Q: What is the target, and where does the binder sit?

A: It is an acylphosphatase-like domain-containing protein from an unclassified Bacteroidota bacterium. The binder, a nanobody, covers a helical face and the neighboring strands and loops. All structures and binding outcomes here are computed predictions, not measurements.

Q: The target sequence is: MSMKKLPSPASFTNTRDHVRINLSGAFSPNVNILFEVYRKAIDLQLRGSVKKQAENQTQILIEGNSGDIESFMKWITILTEKQEKSIKVEKPEVWINYQDFRIINSIK

The starting nanobody is: QVQLVESGGGLVRTGGSLRLSCAASGSNLSIIMAKWYRQAPGLQREWIATIFGDSLLNYASSVEGRFTGSRENEETVYLYLNNLEPEDTAVYYCEVFLARRAQDYWGQGTQVTVSS

Co-folded model of the target and the binder:
């Protein structure tokens, strides 16, 4: 069955949203996940952060327009589809109100 | 070739419940994101819920508390409609994103009719 026409956007596409995305699993050696996430977030005018929490664990926090967050989530699933399929998405309890998007390095 | 089919609609009385399903068929499919919409005659299509992975991410305020969604497995998602009212009468559509295809897919819809 071929793809049908997309429906008209719902009014929620103009609302701010926020999500936490946790990635578990190995990425191929040619993928710099922190930089890829940073660049994509900037392209979509999203705010938040990305960091490595452990060897194979990456945490992404994003805030912004709900439609742009949806685009980000589609992109991240494409990026990870050939790897481990361990994506967890949840809603943080409170808004952080980030002012930019940044990569957070581990504190030593 | 990917086929997406909604089912589970029907006629129910006010206060009743239904379980809608959205099933993808094909090779190497995994539904990571699914959205449910509905469209009543003469009205614009309305987004009602988004499911990501195993987690229910968002609902429209008009259905919050009455509708819930879940993913049964990699190929099937459900929408549970509870405490139905006549205003919930519509064709319900599922849109899924399949990362292996980098595409969205839609079903034909399933009719829900709520009588007084």

Numbering runs sequentially along each chain, with no antibody scheme. What does Lys35Arg in the nanobody's CDR1 do?

A: It is predicted to weaken binding. Lys35 forms a salt bridge with target Glu70. Arginine keeps the charge, so its bulkier tip may be the difficulty, but the variant cannot be placed reliably enough to tell.

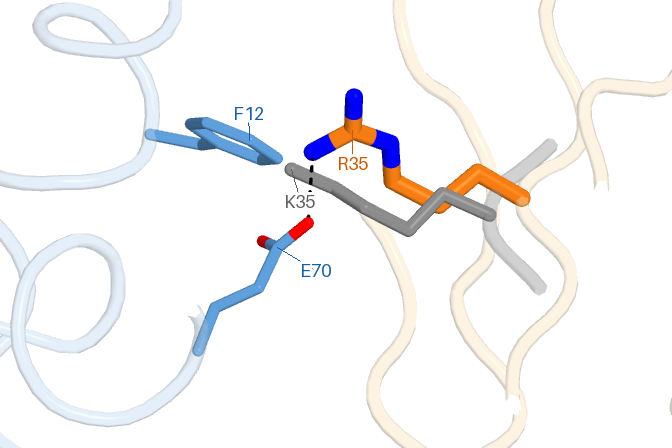
Lys35Arg is shown near target Phe12 and Glu70, with the old side chain gray, the new one orange and target residues blue. Each close-up shows one of several predicted models, with close polar atoms joined by dashes; the text follows the consensus of the predictions, so the two can differ.

Q: What about Phe97Gln in CDR3?

A: That is a large predicted loss. Phe97 rests against target Lys74 and Ile78, and with glutamine no dependable binding position emerges. A polar amide probably replaces the ring's broad nonpolar surface poorly.

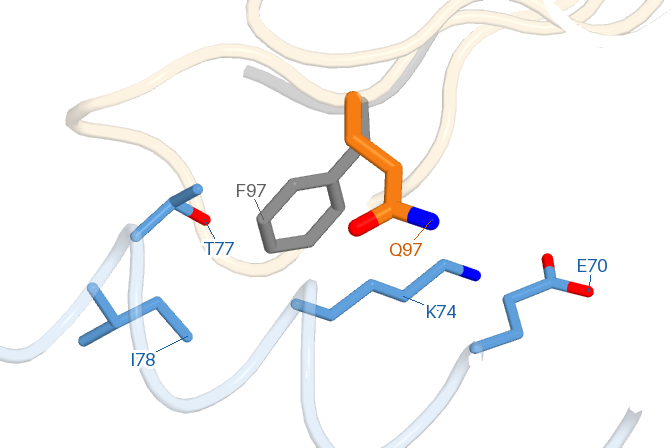
Phe97Gln is overlaid on the earlier pose beside target Lys74 and Ile78.

Q: And Ala99Gln with Ala102Met, in the same loop?

A: The calculation strongly disfavors the pair. Ala99 sits against target Thr77 and Ile78, while Ala102 grazes Ile78. Longer side chains may crowd the helix, though the variant's placement is uncertain and neither change is isolated.

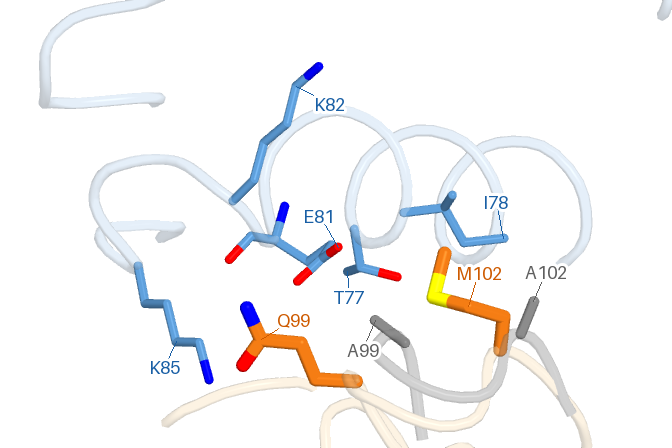
Ala99Gln and Ala102Met are overlaid on the earlier pose near target Thr77, Ile78 and Glu81.

Q: How does Lys35Asn fare with Arg100Glu in CDR3?

A: It is expected to reduce affinity. Asn35 hydrogen-bonds to target Glu70 in place of the salt bridge. Glu100 loses arginine's salt bridge to target Glu81 and finds no lasting partner, and the binder shifts. Removing positive charge opposite two acidic residues is a likely cause.

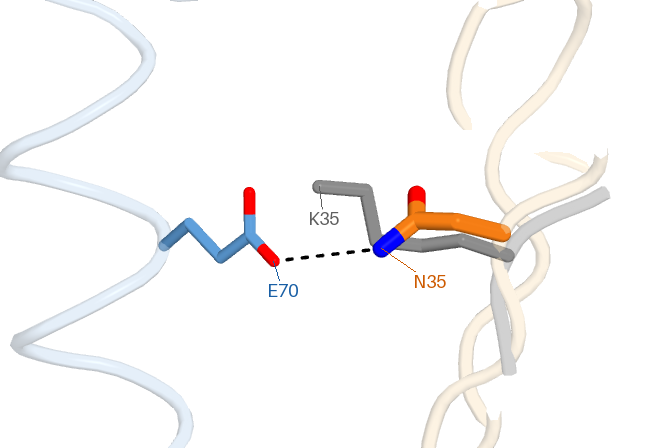
Lys35Asn is shown with target Glu70.

Q: What happens with Leu57Tyr in CDR2 plus Phe97Leu?

A: Binding is predicted to weaken. Tyr57 gives up leucine's contacts with target Met73 and Lys91. The binder moves, and Leu97 meets target Met73, Lys74 and Thr77 but misses Ile78. Either change could be responsible.

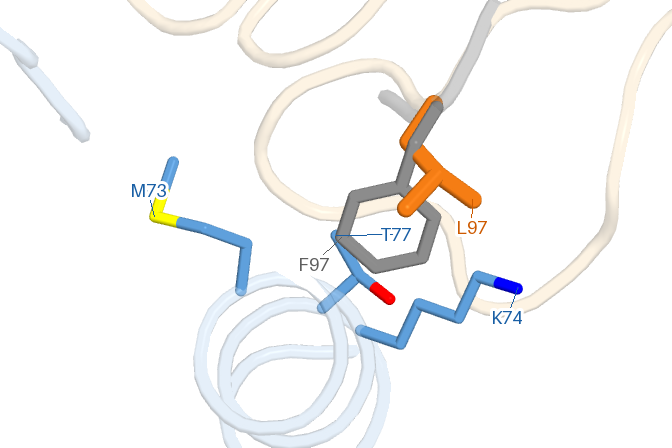
Phe97Leu is shown by target Met73, Lys74 and Thr77, with the old binder overlaid on the new pose.

Q: What about Ser30Asn and Ile32Val in CDR1?

A: They are predicted to strengthen binding, and both carry forward in the best design so far. Ser30 has no stable partner, whereas the longer Asn30 hydrogen-bonds to target Glu81. Val32 keeps isoleucine's contact with target Thr77, and binder Lys35 and Arg100 gain packing against target Phe12 and Glu81, respectively. The hydrogen bond may help, but the credit belongs to the pair.

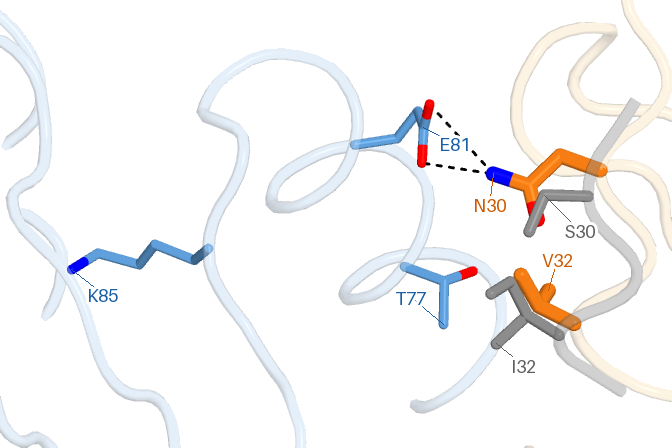
Ser30Asn and Ile32Val are shown near target Thr77 and Glu81.

Q: On that background, what do Lys35Arg and Arg100Leu do?

A: They give a predicted loss. Arg35 still pairs with target Glu70 but brings its positive charge near target Lys74. Leu100 touches target Glu81 without being able to form a salt bridge. Both added repulsion and lost attraction could contribute.

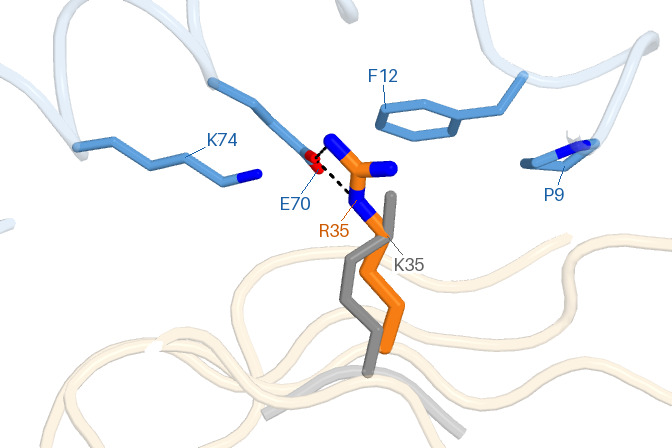
Lys35Arg is shown among target Phe12, Glu70 and Lys74.

Q: And Met33Val alone, in CDR1?

A: Affinity is expected to fall sharply. Met33 spans target Glu70, Met73 and Lys74, while the short, branched valine reaches only Glu70. Binder Asn30 also loses its hydrogen bond, and binder Phe52 leaves target Thr77 and Val89. Methionine's flexible length appears to help seat the binder on the helix.

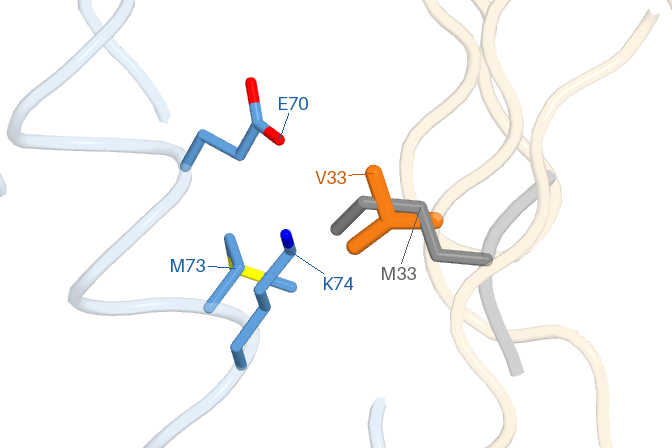
Met33Val is shown against target Glu70, Met73 and Lys74.

Q: How about Phe97Ile with Tyr105Asn in CDR3?

A: This variant is heavily disfavored by the calculation, and its placement is unreliable. Tyr105 has no persistent target contact to lose, so suspicion falls on removing the ring from target Lys74 and Ile78. An effect of Asn105 on loop shape remains possible.

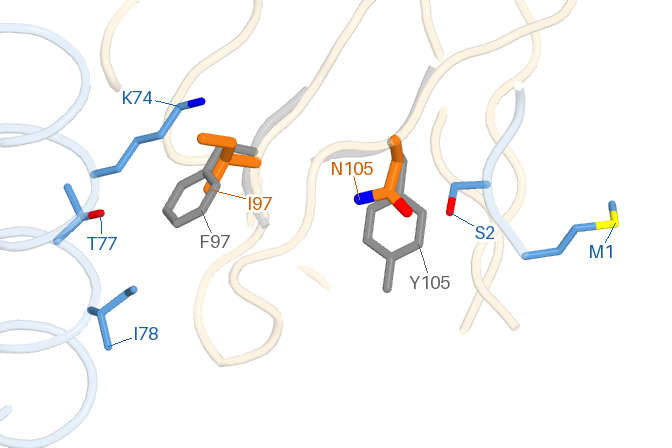
Phe97Ile and Tyr105Asn are overlaid on the earlier pose with target Met1, Lys74 and Ile78.

Q: What does Phe97Gln do now that CDR1 has changed?

A: Again it is predicted to weaken binding greatly, leaving no trustworthy pose. The CDR1 changes apparently cannot make up for the ring's packing against target Lys74 and Ile78.

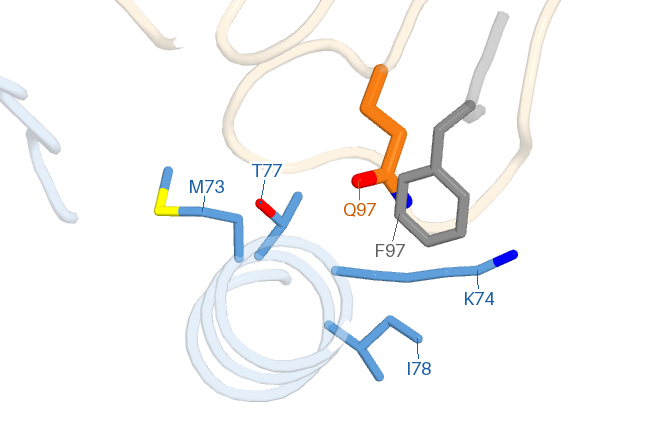
Phe97Gln is shown near target Met73, Lys74, Thr77 and Ile78.

Q: What of Thr50Ser in CDR2 with Asp104Glu in CDR3?

A: They are expected to reduce affinity. Glu104 preserves aspartate's salt bridges to target Lys5 and Lys74, and binder position 50 trades a faint contact with target Glu70 for one with Phe12. Elsewhere, binder Lys35 and Leu57 lose packing while Leu56 gains some, so the contacts give no clear explanation.

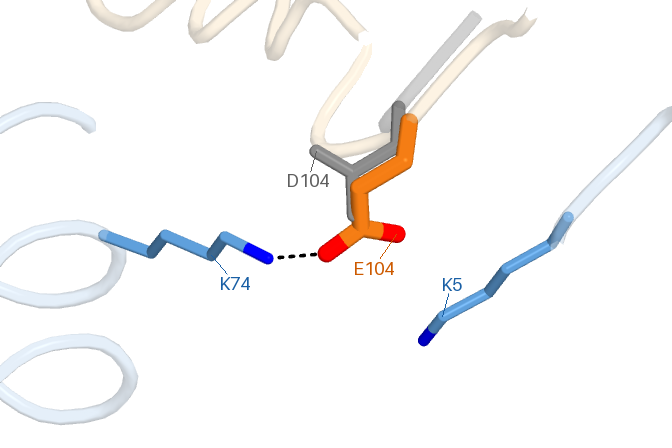
Asp104Glu is shown with target Lys5 and Lys74.

Q: And Phe52His with Asn58Leu in CDR2?

A: The result is a predicted loss. Phe52 lies against target Met73, Thr77, Ile87 and Val89, whereas the smaller, more polar histidine only skims the surface. Leu58 touches target Thr15 and Asp17 but cannot make asparagine's hydrogen bonds to Asp17 and Lys91. Each position seems less well matched to its surroundings.

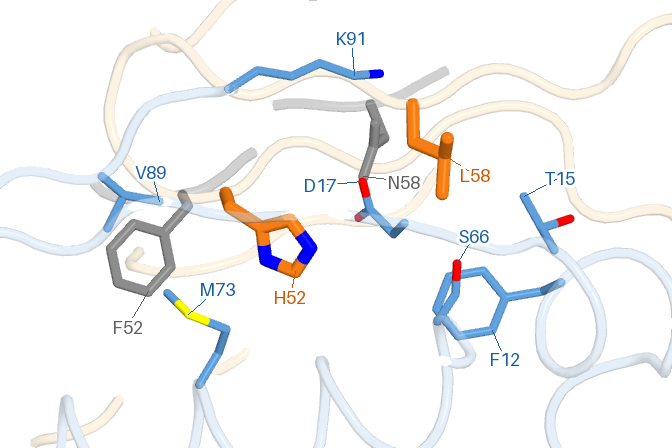
Phe52His and Asn58Leu are shown near target Asp17, Met73, Val89 and Lys91.

Q: What do Ser55Asp and Leu56His do in that loop?

A: They are expected to enhance affinity, and both join the best design so far. Neither old residue holds a steady contact. Now the binder shifts, and Asp55 makes a backbone-to-backbone hydrogen bond with target Lys91. His56 hydrogen-bonds to target Asp17 and the His18 backbone while nestling against Val19, Glu90 and Lys91. This attachment to the strands plausibly outweighs the packing that binder Phe52 and Leu57 give up.

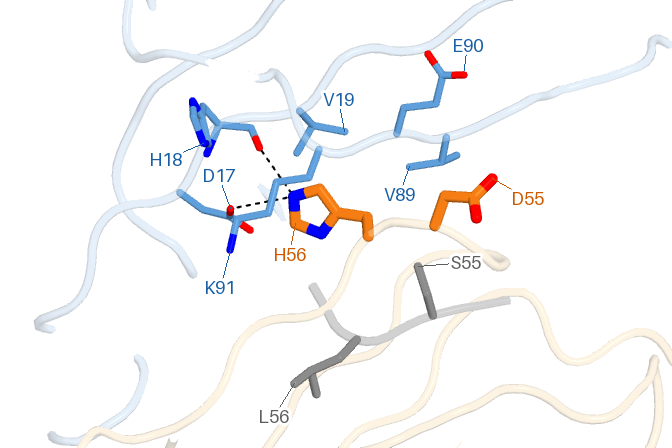
Ser55Asp and Leu56His are shown by target Asp17, His18, Val19 and Lys91, with the old binder overlaid on the new pose.

Q: How does Asp104Ser fare from there?

A: The calculation disfavors it. Asp104 bridges target Lys5 and Lys74, while neutral serine merely brushes Lys74. The binder moves, and its framework loses packing with target Met3 and Leu6, suggesting that the charge helps hold the target's N-terminal stretch.

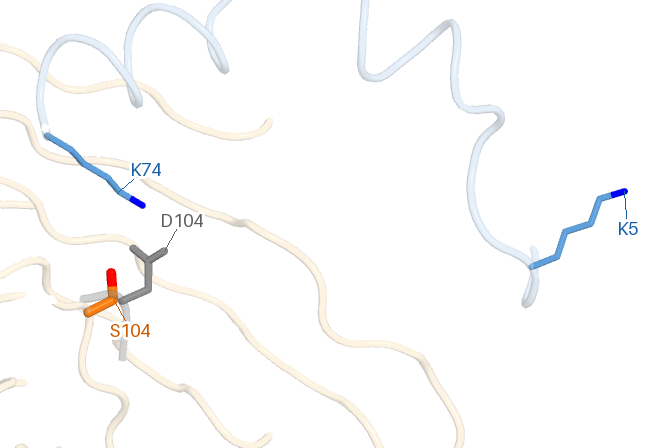
Asp104Ser is shown with target Lys5 and Lys74.

Q: What about Phe52Leu with His56Asn?

A: A large loss is predicted. Phe52 now lies against target Val19, Ile69 and Met73, but leucine makes only glancing contacts. Asn56 retains the bond to the target His18 backbone and contact with Lys91, yet loses Asp17, Val19 and Glu90. Removing both rings probably leaves this region underfilled.

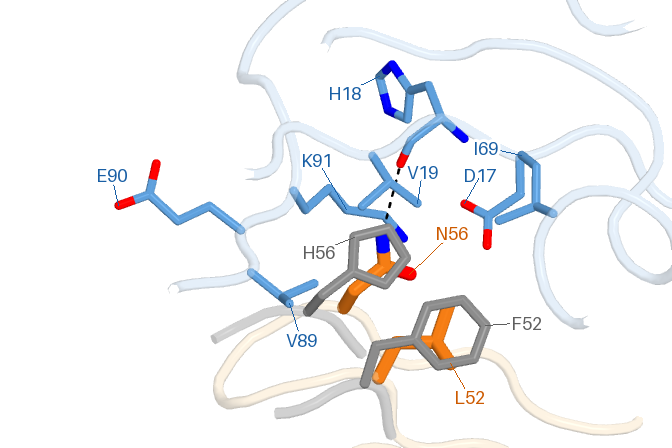
Phe52Leu and His56Asn are shown near target Asp17, His18, Val19 and Ile69.

Q: And Leu57Ile with Phe97Tyr?

A: They are predicted to weaken binding substantially. Ile57 loses the backbone hydrogen bond to target Lys91, and Tyr97 keeps target Lys74 but not Ile78. Framework contacts also rearrange. The hydroxyl may suit this nonpolar patch poorly, or isoleucine's branching may disturb CDR2.

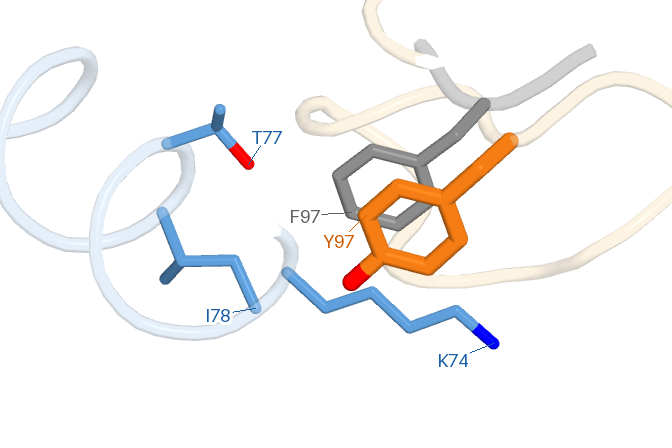
Phe97Tyr is shown beside target Lys74, Thr77 and Ile78.

Q: What does Phe52Tyr do alone?

A: It is favored by the calculation and gives the best design so far. Tyr52 stays against target Met73 but leaves Val19 and Ile69. Binder Ala99 regains target Ile78, while binder Met33 loses target Glu70. No hydrogen bond appears for the hydroxyl, so the contacts do not readily explain the gain.

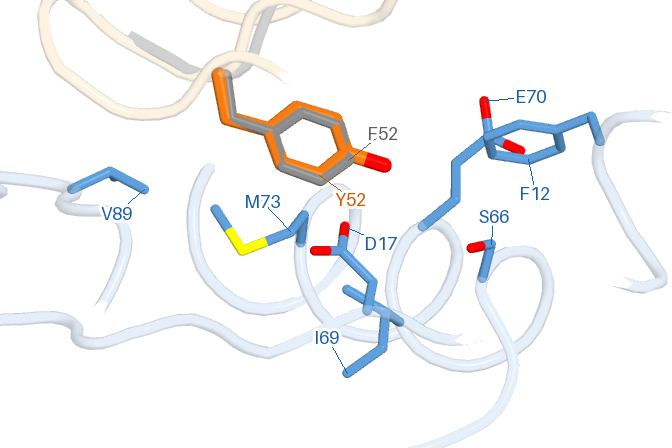
Phe52Tyr is shown among target Asp17, Ile69, Glu70 and Met73.

Q: And Arg100Lys?

A: Predicted binding is essentially unchanged, so Arg100 stays. Lysine keeps both the packing and the salt bridge with target Glu81, which suggests that either positive side chain serves.

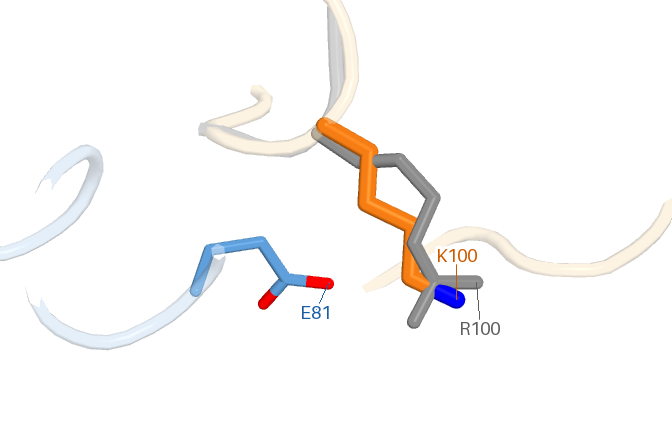
Arg100Lys is shown with target Glu81.

Q: Which design comes out best overall?

A: The one carrying Ser30Asn, Ile32Val, Phe52Tyr, Ser55Asp and Leu56His. It has a confidently modelled interface and is predicted to bind far better than the start.

Its sequence is: QVQLVESGGGLVRTGGSLRLSCAASGSNLNIVMAKWYRQAPGLQREWIATIYGDDHLNYASSVEGRFTGSRENEETVYLYLNNLEPEDTAVYYCEVFLARRAQDYWGQGTQVTVSS

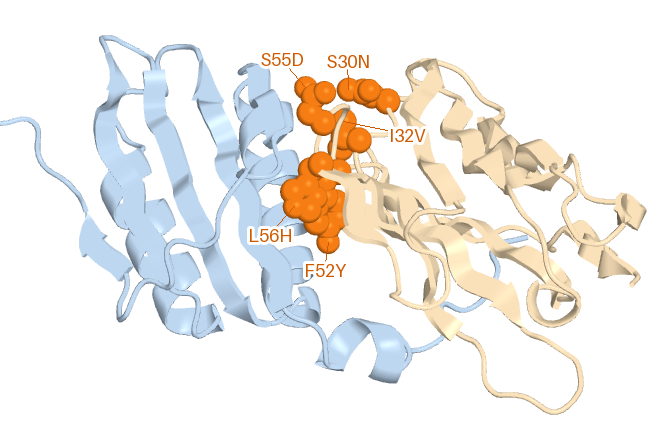
The final complex is shown with the target pale blue, the binder pale orange and side chains that differ from the start as orange spheres.

Q: So what does this target want from a binder?

A: Along the target helix from Glu70 to Ile78, the predictions favor a long, flexible methionine at binder position 33 and phenylalanine at 97, with small alanines at 99 and 102. Against target Met73, they favor a large aromatic ring at binder position 52, preferably tyrosine. At the strands, they favor binder Asp55 and His56 together, alongside hydrogen bonds from Asn58 and the Leu57 backbone. Asn30 and Val32 are likewise supported only as a pair.

They also favor complementary charges: binder Lys35 opposite target Glu70, arginine or lysine at 100 opposite target Glu81, and Asp104 between target Lys5 and Lys74. The changes to avoid are replacing Phe97, shortening Met33, putting arginine at 35, enlarging both alanines or removing those charges, bearing in mind that several of these predicted losses come from paired changes.